A nanobody against a NIL domain-containing protein

An aspartate sits on a helix of the NIL domain-containing protein from Desulfurellales, with a lysine about one turn away on either side. Nearby tyrosines and a glutamine add aromatic and polar surface. This protein is the target, and the binder is a nanobody of 118 residues. Every structure and binding outcome described here comes from computational prediction, and none is measured.

Target sequence: MISKKIVLRFPKDIADKPLISDICKKYDLTFNIMKANIFPRKEGVLTLEISGEDKAFYKGIDYLKQNGVELTFVEESIKRNEEKCYHCGFCVAVCPTQALTINDRKTMRVDLYKDRCIACGYCVKVCPVKAMNLENEI

Starting nanobody: QVQLVESGGGLVQPGGSLRLSCVDSRSLVSTYGANWYRQAPGKERELVAALYVVGVTDYADSVKGRFTISRDNAKNTVYLQMRDLKPEDTAVYYCNLEDYVRDERTPWGQGTQVTVSS

Computed backbone of the complex, before any changes:
């Protein structure tokens, strides 16, 4: 059993195909919507948490990719430049999932839990030293 | 349909290494999932390694840590790097490409023989 958060980009020529329904039916996968950004005549962007059996999961991901969906695993995309970060905590205030949080109030060190990230990008915008980055694959 | 050509097999001593190649003349290596199978005499063909389009790999338990699947899209080639070879790895090795949208696989080629003699 595997569960991963994935950013899916649907070019406009495939945006009306039922690809998410297809992988659920074909591979017995389930999903939760973390974020959706859909506009007329533009590519659709979804962030989903997709779950299922390990082999079935990757077959479903390949099905999406082979249909032209561009995808990025969120955990691989969120990065912090440890040399720049001075643990100011601005990102903690805006992180909706506690992927960035302070656990030890004596040190005030900001911890990053990549598995909690949903690729919202708020931490990138607020970081005063630009230590936070979201890398996307096309 | 695409014809794949396997090569790189041979006779090797236990503990040795070989790298198998699978060349796709129609440039489909980057588009589909890639698989290596093997078939020992009198046995069914079994999946050895899979490389998904997104770059994730999966291996049979008997070869984990010893075999590595990879591809070079510029050369239209899929590789199987085999290390620490054992007599039980003796088989004909086959590759194919898998289209998950159409539920199709490329036809089997001739394969390449790997023999590990003690």
């Amino acid at each position: 059993m595997i569960s991963k958060k994935i950013v899916l980009r649907f070019p406009k020529d495939i945006a009306d195909k039922p690809l998410i329904s297809d992988i659920c039916k074909k591979y017995d996968l389930t999903f939760n919507i973390m974020k959706a950004n859909i506009f007329p005549r533009k590519e659709g962007v979804l962030t989903l948490e997709i779950s299922g059996e390990d082999k079935a999961f990757y077959k479903g991901i390949d099905y999406l990719k082979q249909n032209g969906v561009e995808l990025t695993f969120v955990e691989e995309s969120i990065k912090r430049n440890e040399e720049k970060c001075y643990h100011c905590g601005f990102c903690v205030a805006v992180c909706p999932t506690q992927a960035l949080t302070i656990n030890d109030r004596k040190t005030m060190r900001v911890d990053l839990y990549k598995d909690r990230c949903i690729a919202c990008g708020y931490c990138v915008k607020v970081c005063p030293v630009k230590a936070m980055n979201l890398e996307n694959e096309i | 349909q695409v014809q794949l050509v396997e090569s790189g097999g041979g006779l090797v001593q236990p503990g040795g290494s070989l790298r198998l190649s699978c060349v796709d003349s129609r440039s489909l290596v980057s588009t589909y999932g890639a698989n290596w199978y093997r078939q020992a005499p009198g046995k069914e063909r079994e999946l050895v390694a899979a490389l998904y389009v997104v770059g994730v790999t999966d291996y049979a338990d008997s070869v984990k840590g010893r075999f590595t699947i990879s591809r070079d899209n510029a050369k239209n080639t899929v590789y199987l790097q085999m290390r620490d070879l054992k007599p039980e790895d003796t088989a004909v090795y086959y590759c194919n490409l898998e289209d998950y949208v159409r539920d199709e696989r490329t036809p089997w080629g001739q394969g390449t023989q790997v023999t590990v003699s003690s």

Residues are numbered sequentially along each chain, without an antibody numbering scheme. Each round makes substitutions in the binder and compares the variant with the running best. At first that is the starting nanobody, which cannot be placed reliably on the target.

In the event of V53->S, affinity for the target will probably stay put. The substitution trades a small hydrophobic side chain in CDR2 for a hydroxyl-bearing one, but neither version has a dependable binding mode from which to read contacts. V53 stays.

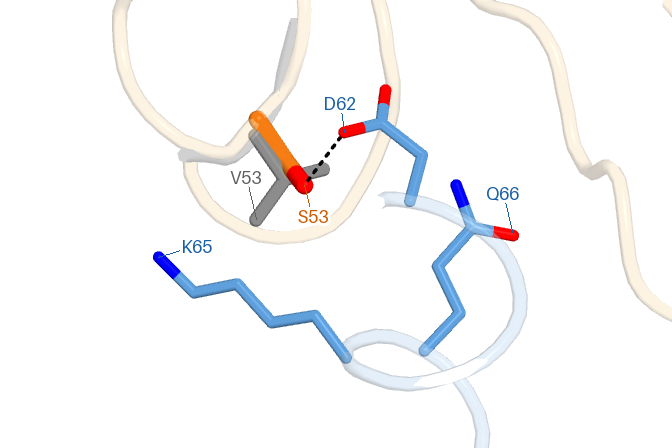
V53->S near target D62, K65 and Q66, with the old side chain in gray, the new one in orange and target residues in blue. Here and below, any dashes link polar atoms that lie close in one sampled model; some don't hold up in repeat predictions, and the text doesn't count them.

The Y32->F variant is expected to bind about as well as the running best. Removing this hydroxyl from CDR1 leaves the binder's placement as uncertain as before, and Y32 is retained.

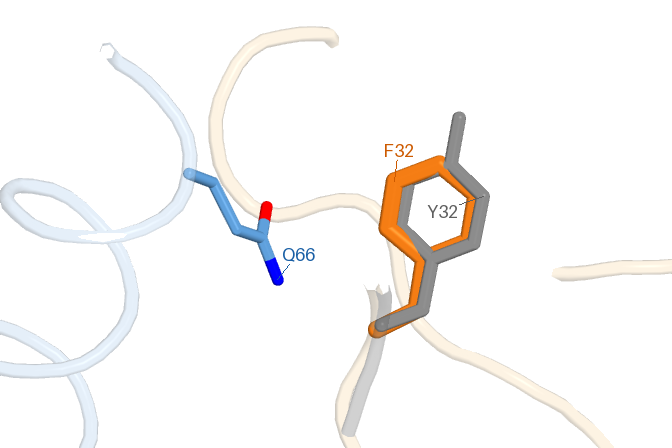
Y32->F near target Q66.

The predicted effect of Y52->F + Y100->R on binding is positive. A defined interface appears, in which F52 of CDR2 rests against target Y58, K59 and D62. In CDR3, R100 lies along target K59, D62, Y63 and Q66, forming a salt bridge with D62 and a backbone hydrogen bond with Q66. Arginine plausibly suits this spot because it answers the aspartate's charge, although it also comes close to the positive K59. Neither substitution can be credited alone, and both enter the running best.

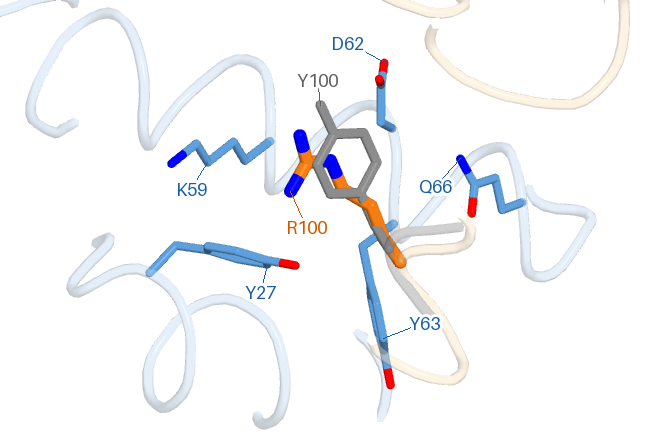
Y100->R among target Y27, K59, D62, Y63 and Q66.

In the event of F52->W + V56->Y, affinity will probably fall steeply. Both CDR2 residues previously lean on target Y58, with F52 also reaching K59 and D62, and the variant has no reliable placement. Two larger rings may crowd the same tyrosine. The pair is discarded.

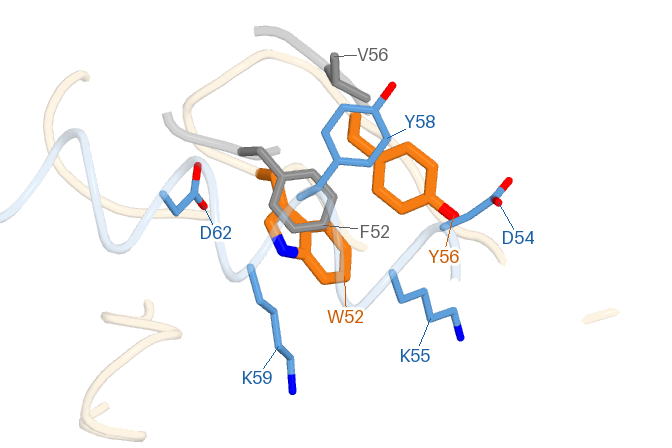
F52->W + V56->Y near target K55, Y58, K59 and D62.

The F52->W + D99->E variant is predicted to bind far less tightly than the running best. D99 in CDR3 only grazes target Q66, whereas F52 fits against the helix, and with both replaced the binding mode is again uncertain. Tryptophan is common to this loss and the previous one, suggesting limited room at position 52, though neither round isolates it. F52 and D99 remain.

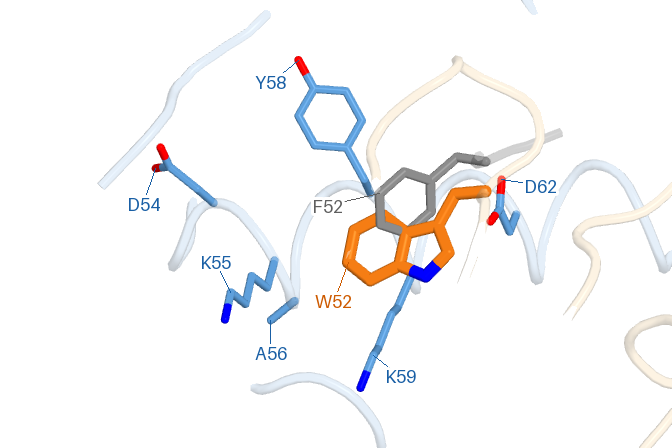
F52->W beside target Y58, K59 and D62.

The computed effect of E98->M + V101->H is strongly negative. In the running best, E98 has a backbone hydrogen bond with target Q66, and V101 lies against Q66 and N67. The variant cannot be positioned with confidence. Losing a charge and introducing a polar ring may disturb CDR3, and the pair is set aside.

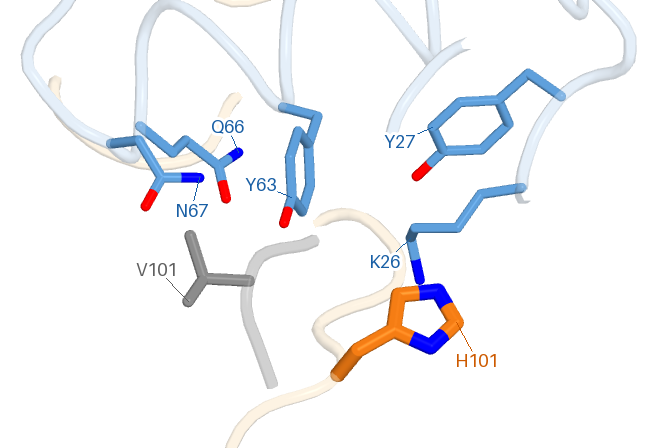
V101->H, laid onto the earlier design's pose, near target Y63, Q66 and N67.

In the event of V54->I + D99->Q, affinity will probably drop sharply. V54 of CDR2 nestles among target I61, K65 and F73, a largely hydrophobic spot where an extra carbon may not fit. D99 has only its faint contact with Q66, but here it loses its charge. No dependable placement survives the two changes, and neither is kept.

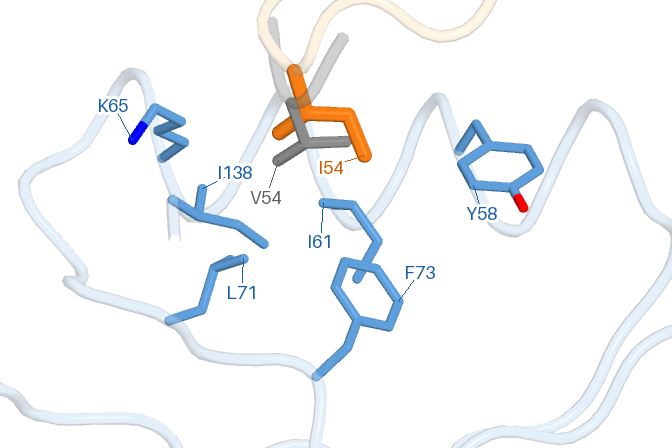
V54->I among target I61, K65, F73 and I138.

The T31->P variant is expected to bind about as well as the running best. T31 in CDR1 just brushes target Q66, while P31 has a backbone hydrogen bond with it. That bond brings no clear predicted gain, so threonine stays.

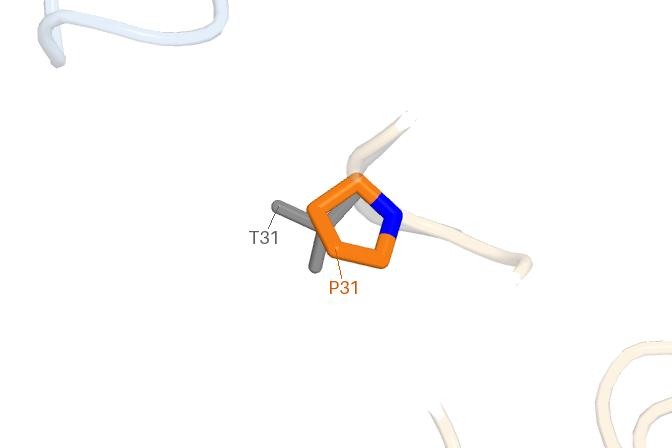
T31->P, with no target residue close enough to be drawn.

The predicted effect of V54->I + D99->F is negative. The binder loses its defined placement, and with it the contacts of V54 with target I61, K65 and F73. This again fits a tight space around position 54, but replacing an aspartate with an aromatic ring in CDR3 could equally be responsible. The running best is unchanged.

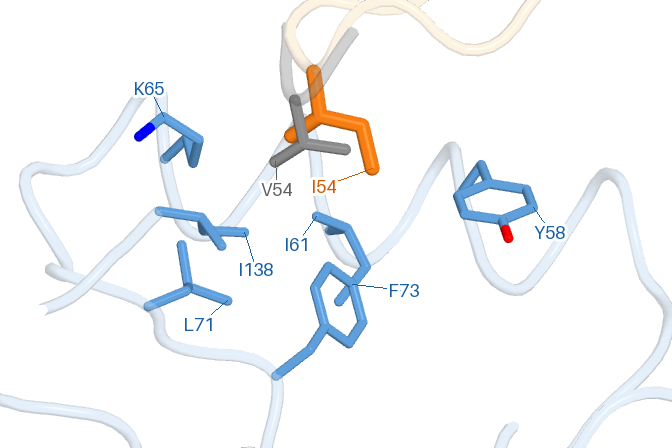
V54->I near target Y58, I61, K65 and F73.

In the event of Y32->M + D99->S, affinity will probably decrease. Y32 rests on target Q66 and D99 skims it, while the variant has no trustworthy binding mode. D99 has now been changed in several unfavorable pairs, so it may help to shape CDR3 despite its marginal contact. Neither substitution is adopted.

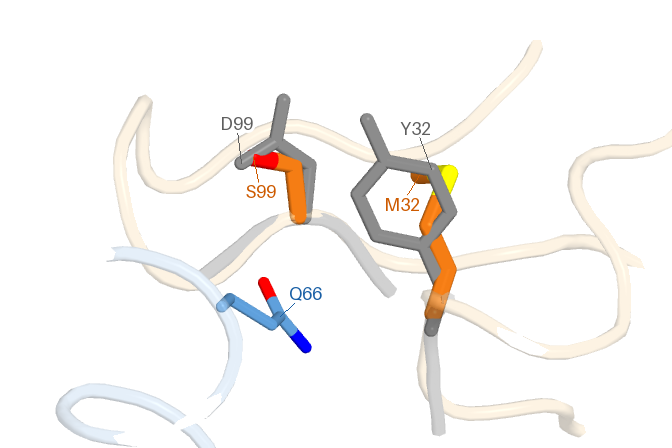
Y32->M + D99->S near target Q66.

The G33->P variant is predicted to bind far more tightly than the running best. Glycine in CDR1 scarcely reaches target D62 and Q66, whereas the proline ring sits against D62. The surroundings adjust: binder T31 gains a backbone hydrogen bond with Q66, and V101 meets target Y63. Binder Y32 and R100 no longer press against Q66. Proline probably helps by filling a gap and restricting a flexible backbone, and it is carried forward.

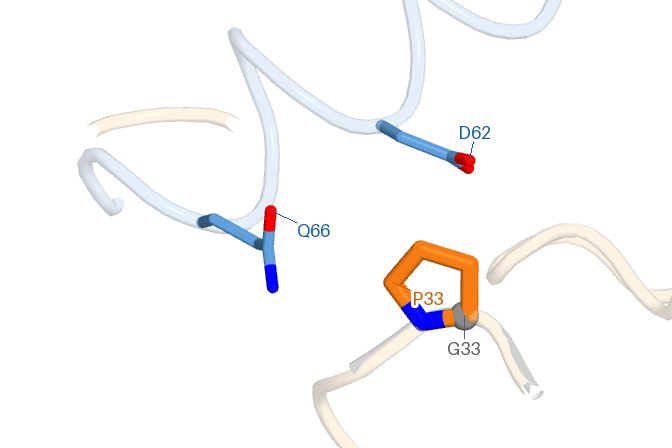
G33->P beside target D62 and Q66.

The computed effect of Y32->N + V53->I is positive. Position 32 makes only glancing contact with target Q66 both before and after. I53 keeps the valine's backbone hydrogen bond with target D62 and its contacts with D62 and K65, and extends to Q66. That added reach is a plausible source of the gain, although the asparagine may contribute. Both substitutions join the running best.

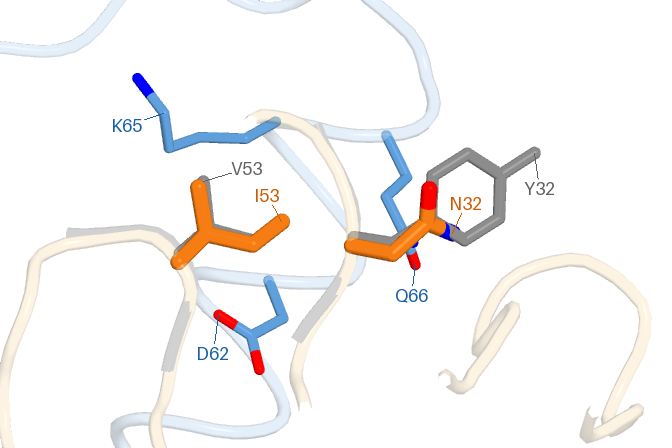
Y32->N + V53->I near target D62, K65 and Q66.

In the event of N32->R + D99->Q, affinity will probably fall by a wide margin. Both original residues only skim target Q66, yet the variant cannot be placed reliably. Such light contacts do not explain the loss, which may involve loop shape or the shift toward positive charge. The pair is dropped.

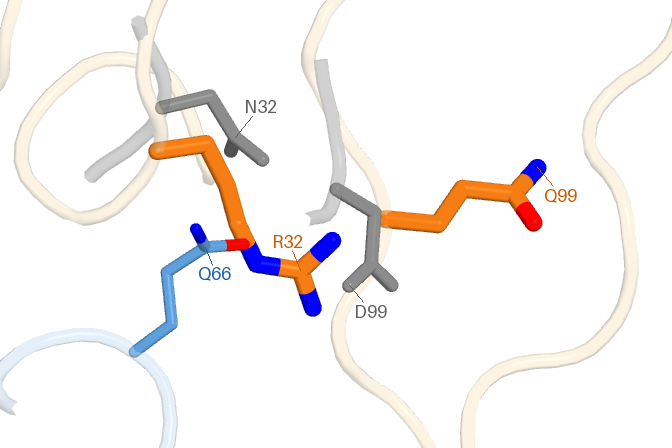
N32->R + D99->Q near target Q66.

The E98->H variant is expected to bind much less tightly than the running best. The binding mode becomes uncertain, taking with it the backbone hydrogen bond between E98 and target Q66. Since that bond does not account for a side-chain preference, the glutamate may be supporting the conformation of CDR3. This reading also fits the earlier pair containing E98->M. E98 is retained.

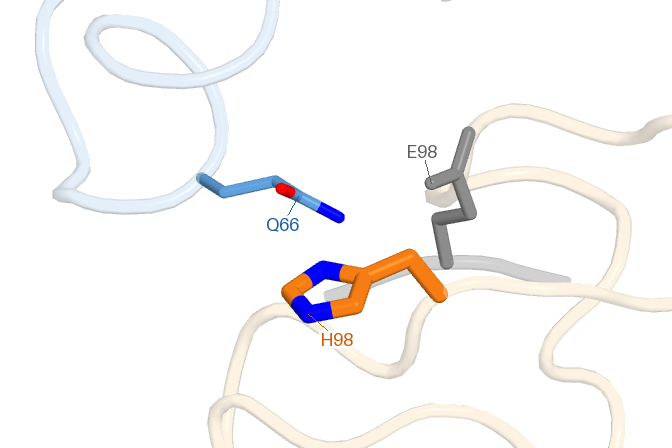
E98->H, laid onto the earlier design's pose, near target Q66.

The predicted effect of I53->E + D58->N is strongly negative. Beforehand, I53 lies across target D62, K65 and Q66, and binder D58 in CDR2 forms a salt bridge with target K55. The variant has no reliable placement. Glutamate would bring a negative charge close to D62, while asparagine cannot supply the charge for the salt bridge. Either could be costly, and both are rejected.

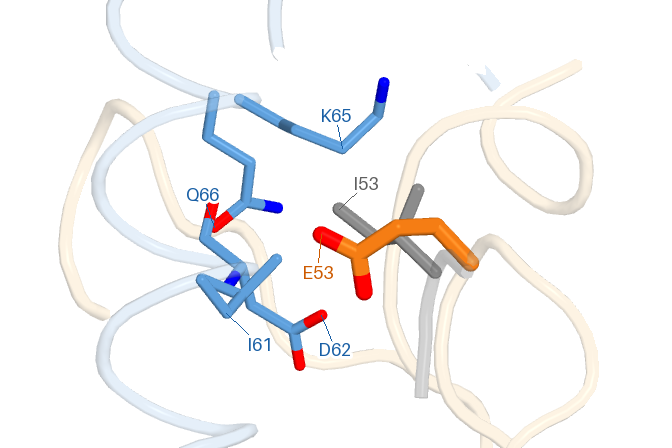
I53->E, laid onto the earlier design's pose, near target I61, D62, K65 and Q66.

In the event of D103->E, affinity will probably stay about the same. Both acids at this CDR3 position form a salt bridge with target K26, whose flexible side chain can presumably accommodate either length. D103 remains.

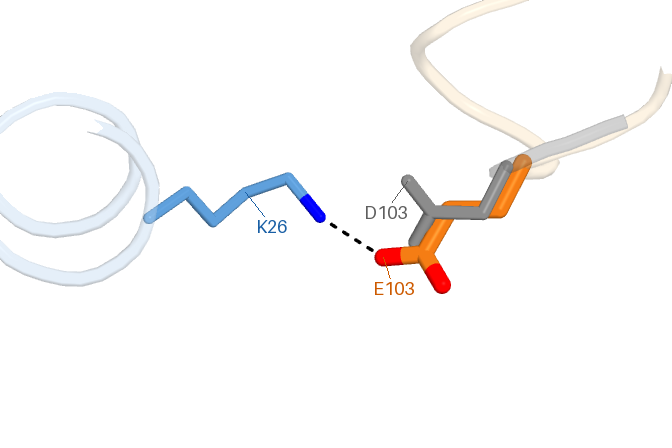
D103->E beside target K26.

The P33->A + I53->T variant is predicted to bind far less tightly than the running best. Unlike proline, A33 only brushes target D62, along with Q66. T53 keeps the backbone hydrogen bond and the contacts with D62 and K65, and adds a hydrogen bond to D62, but loses Q66. Elsewhere, binder V54 gains contact with target I61, and R100 with Q66. These additions apparently do not compensate for the loss of proline's rigidity or the nonpolar bulk of either residue. The pair is not kept.

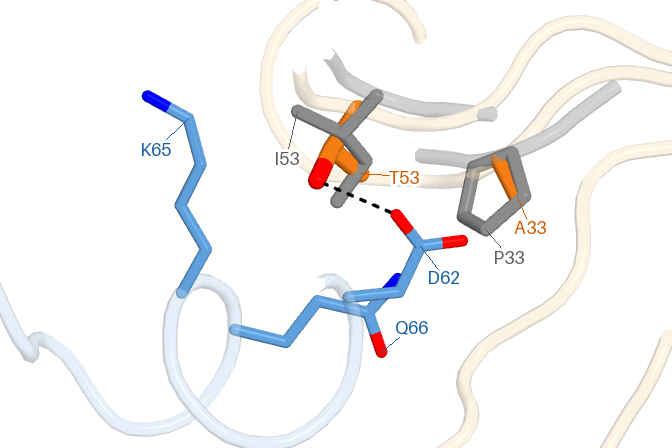
P33->A + I53->T near target D62, K65 and Q66.

The computed effect of V54->M + D103->H is strongly negative. In the running best, V54 sits among target Y58, K65, F73 and I138, and D103 pairs with target K26. The variant's placement is uncertain. Methionine may be too long for the site, and histidine lacks the negative charge shared by aspartate and glutamate. Their effects cannot be separated, and neither is carried forward.

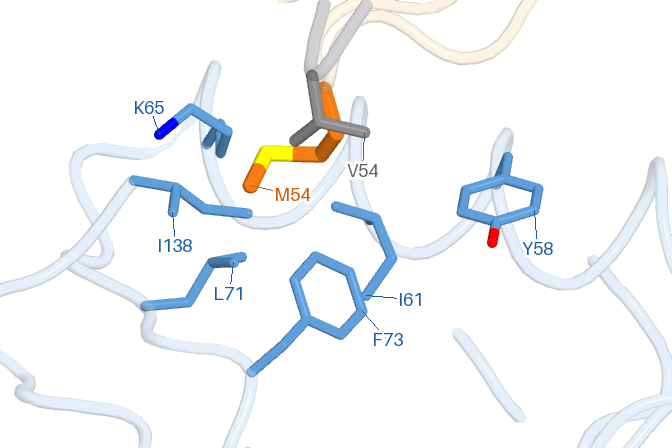
V54->M, laid onto the earlier design's pose, among target Y58, K65, F73 and I138.

The best design overall carries Y32->N + G33->P + Y52->F + V53->I + Y100->R. It is predicted to bind far better than the starting nanobody, with moderate confidence in the modelled interface.

Final nanobody: QVQLVESGGGLVQPGGSLRLSCVDSRSLVSTNPANWYRQAPGKERELVAALFIVGVTDYADSVKGRFTISRDNAKNTVYLQMRDLKPEDTAVYYCNLEDRVRDERTPWGQGTQVTVSS

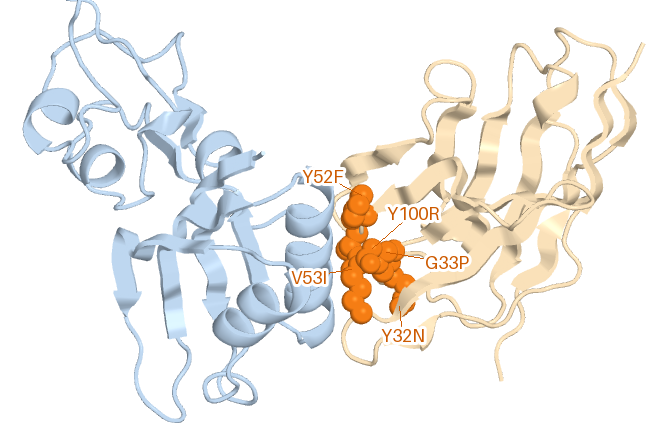
The whole final complex, with the target in pale blue, the binder in pale orange and the side chains that differ from the start as orange spheres.

The predictions favor a binder that surrounds target D62, with proline at position 33, phenylalanine at 52, isoleucine at 53 and a salt-bridging arginine at 100. Of these, only the proline's benefit is isolated. Target Q66 takes backbone hydrogen bonds with binder T31, E98 and R100. Compact valines complete the nonpolar fit, with 54 near target F73, 56 against Y58, and 101 against Y63, Q66 and N67. Acids suit the outlying lysines, with aspartate at 58 for target K55 and either aspartate or glutamate at 103 for K26.

The predictions disfavor histidine in place of E98. On the weaker evidence of paired substitutions, they also argue against enlarging F52, V54 or V56, putting glutamate or threonine at 53, and removing the charge at 58, 99 or 103. They favor close-fitting side chains and matched charges, with caution even at loop residues that hardly meet the target.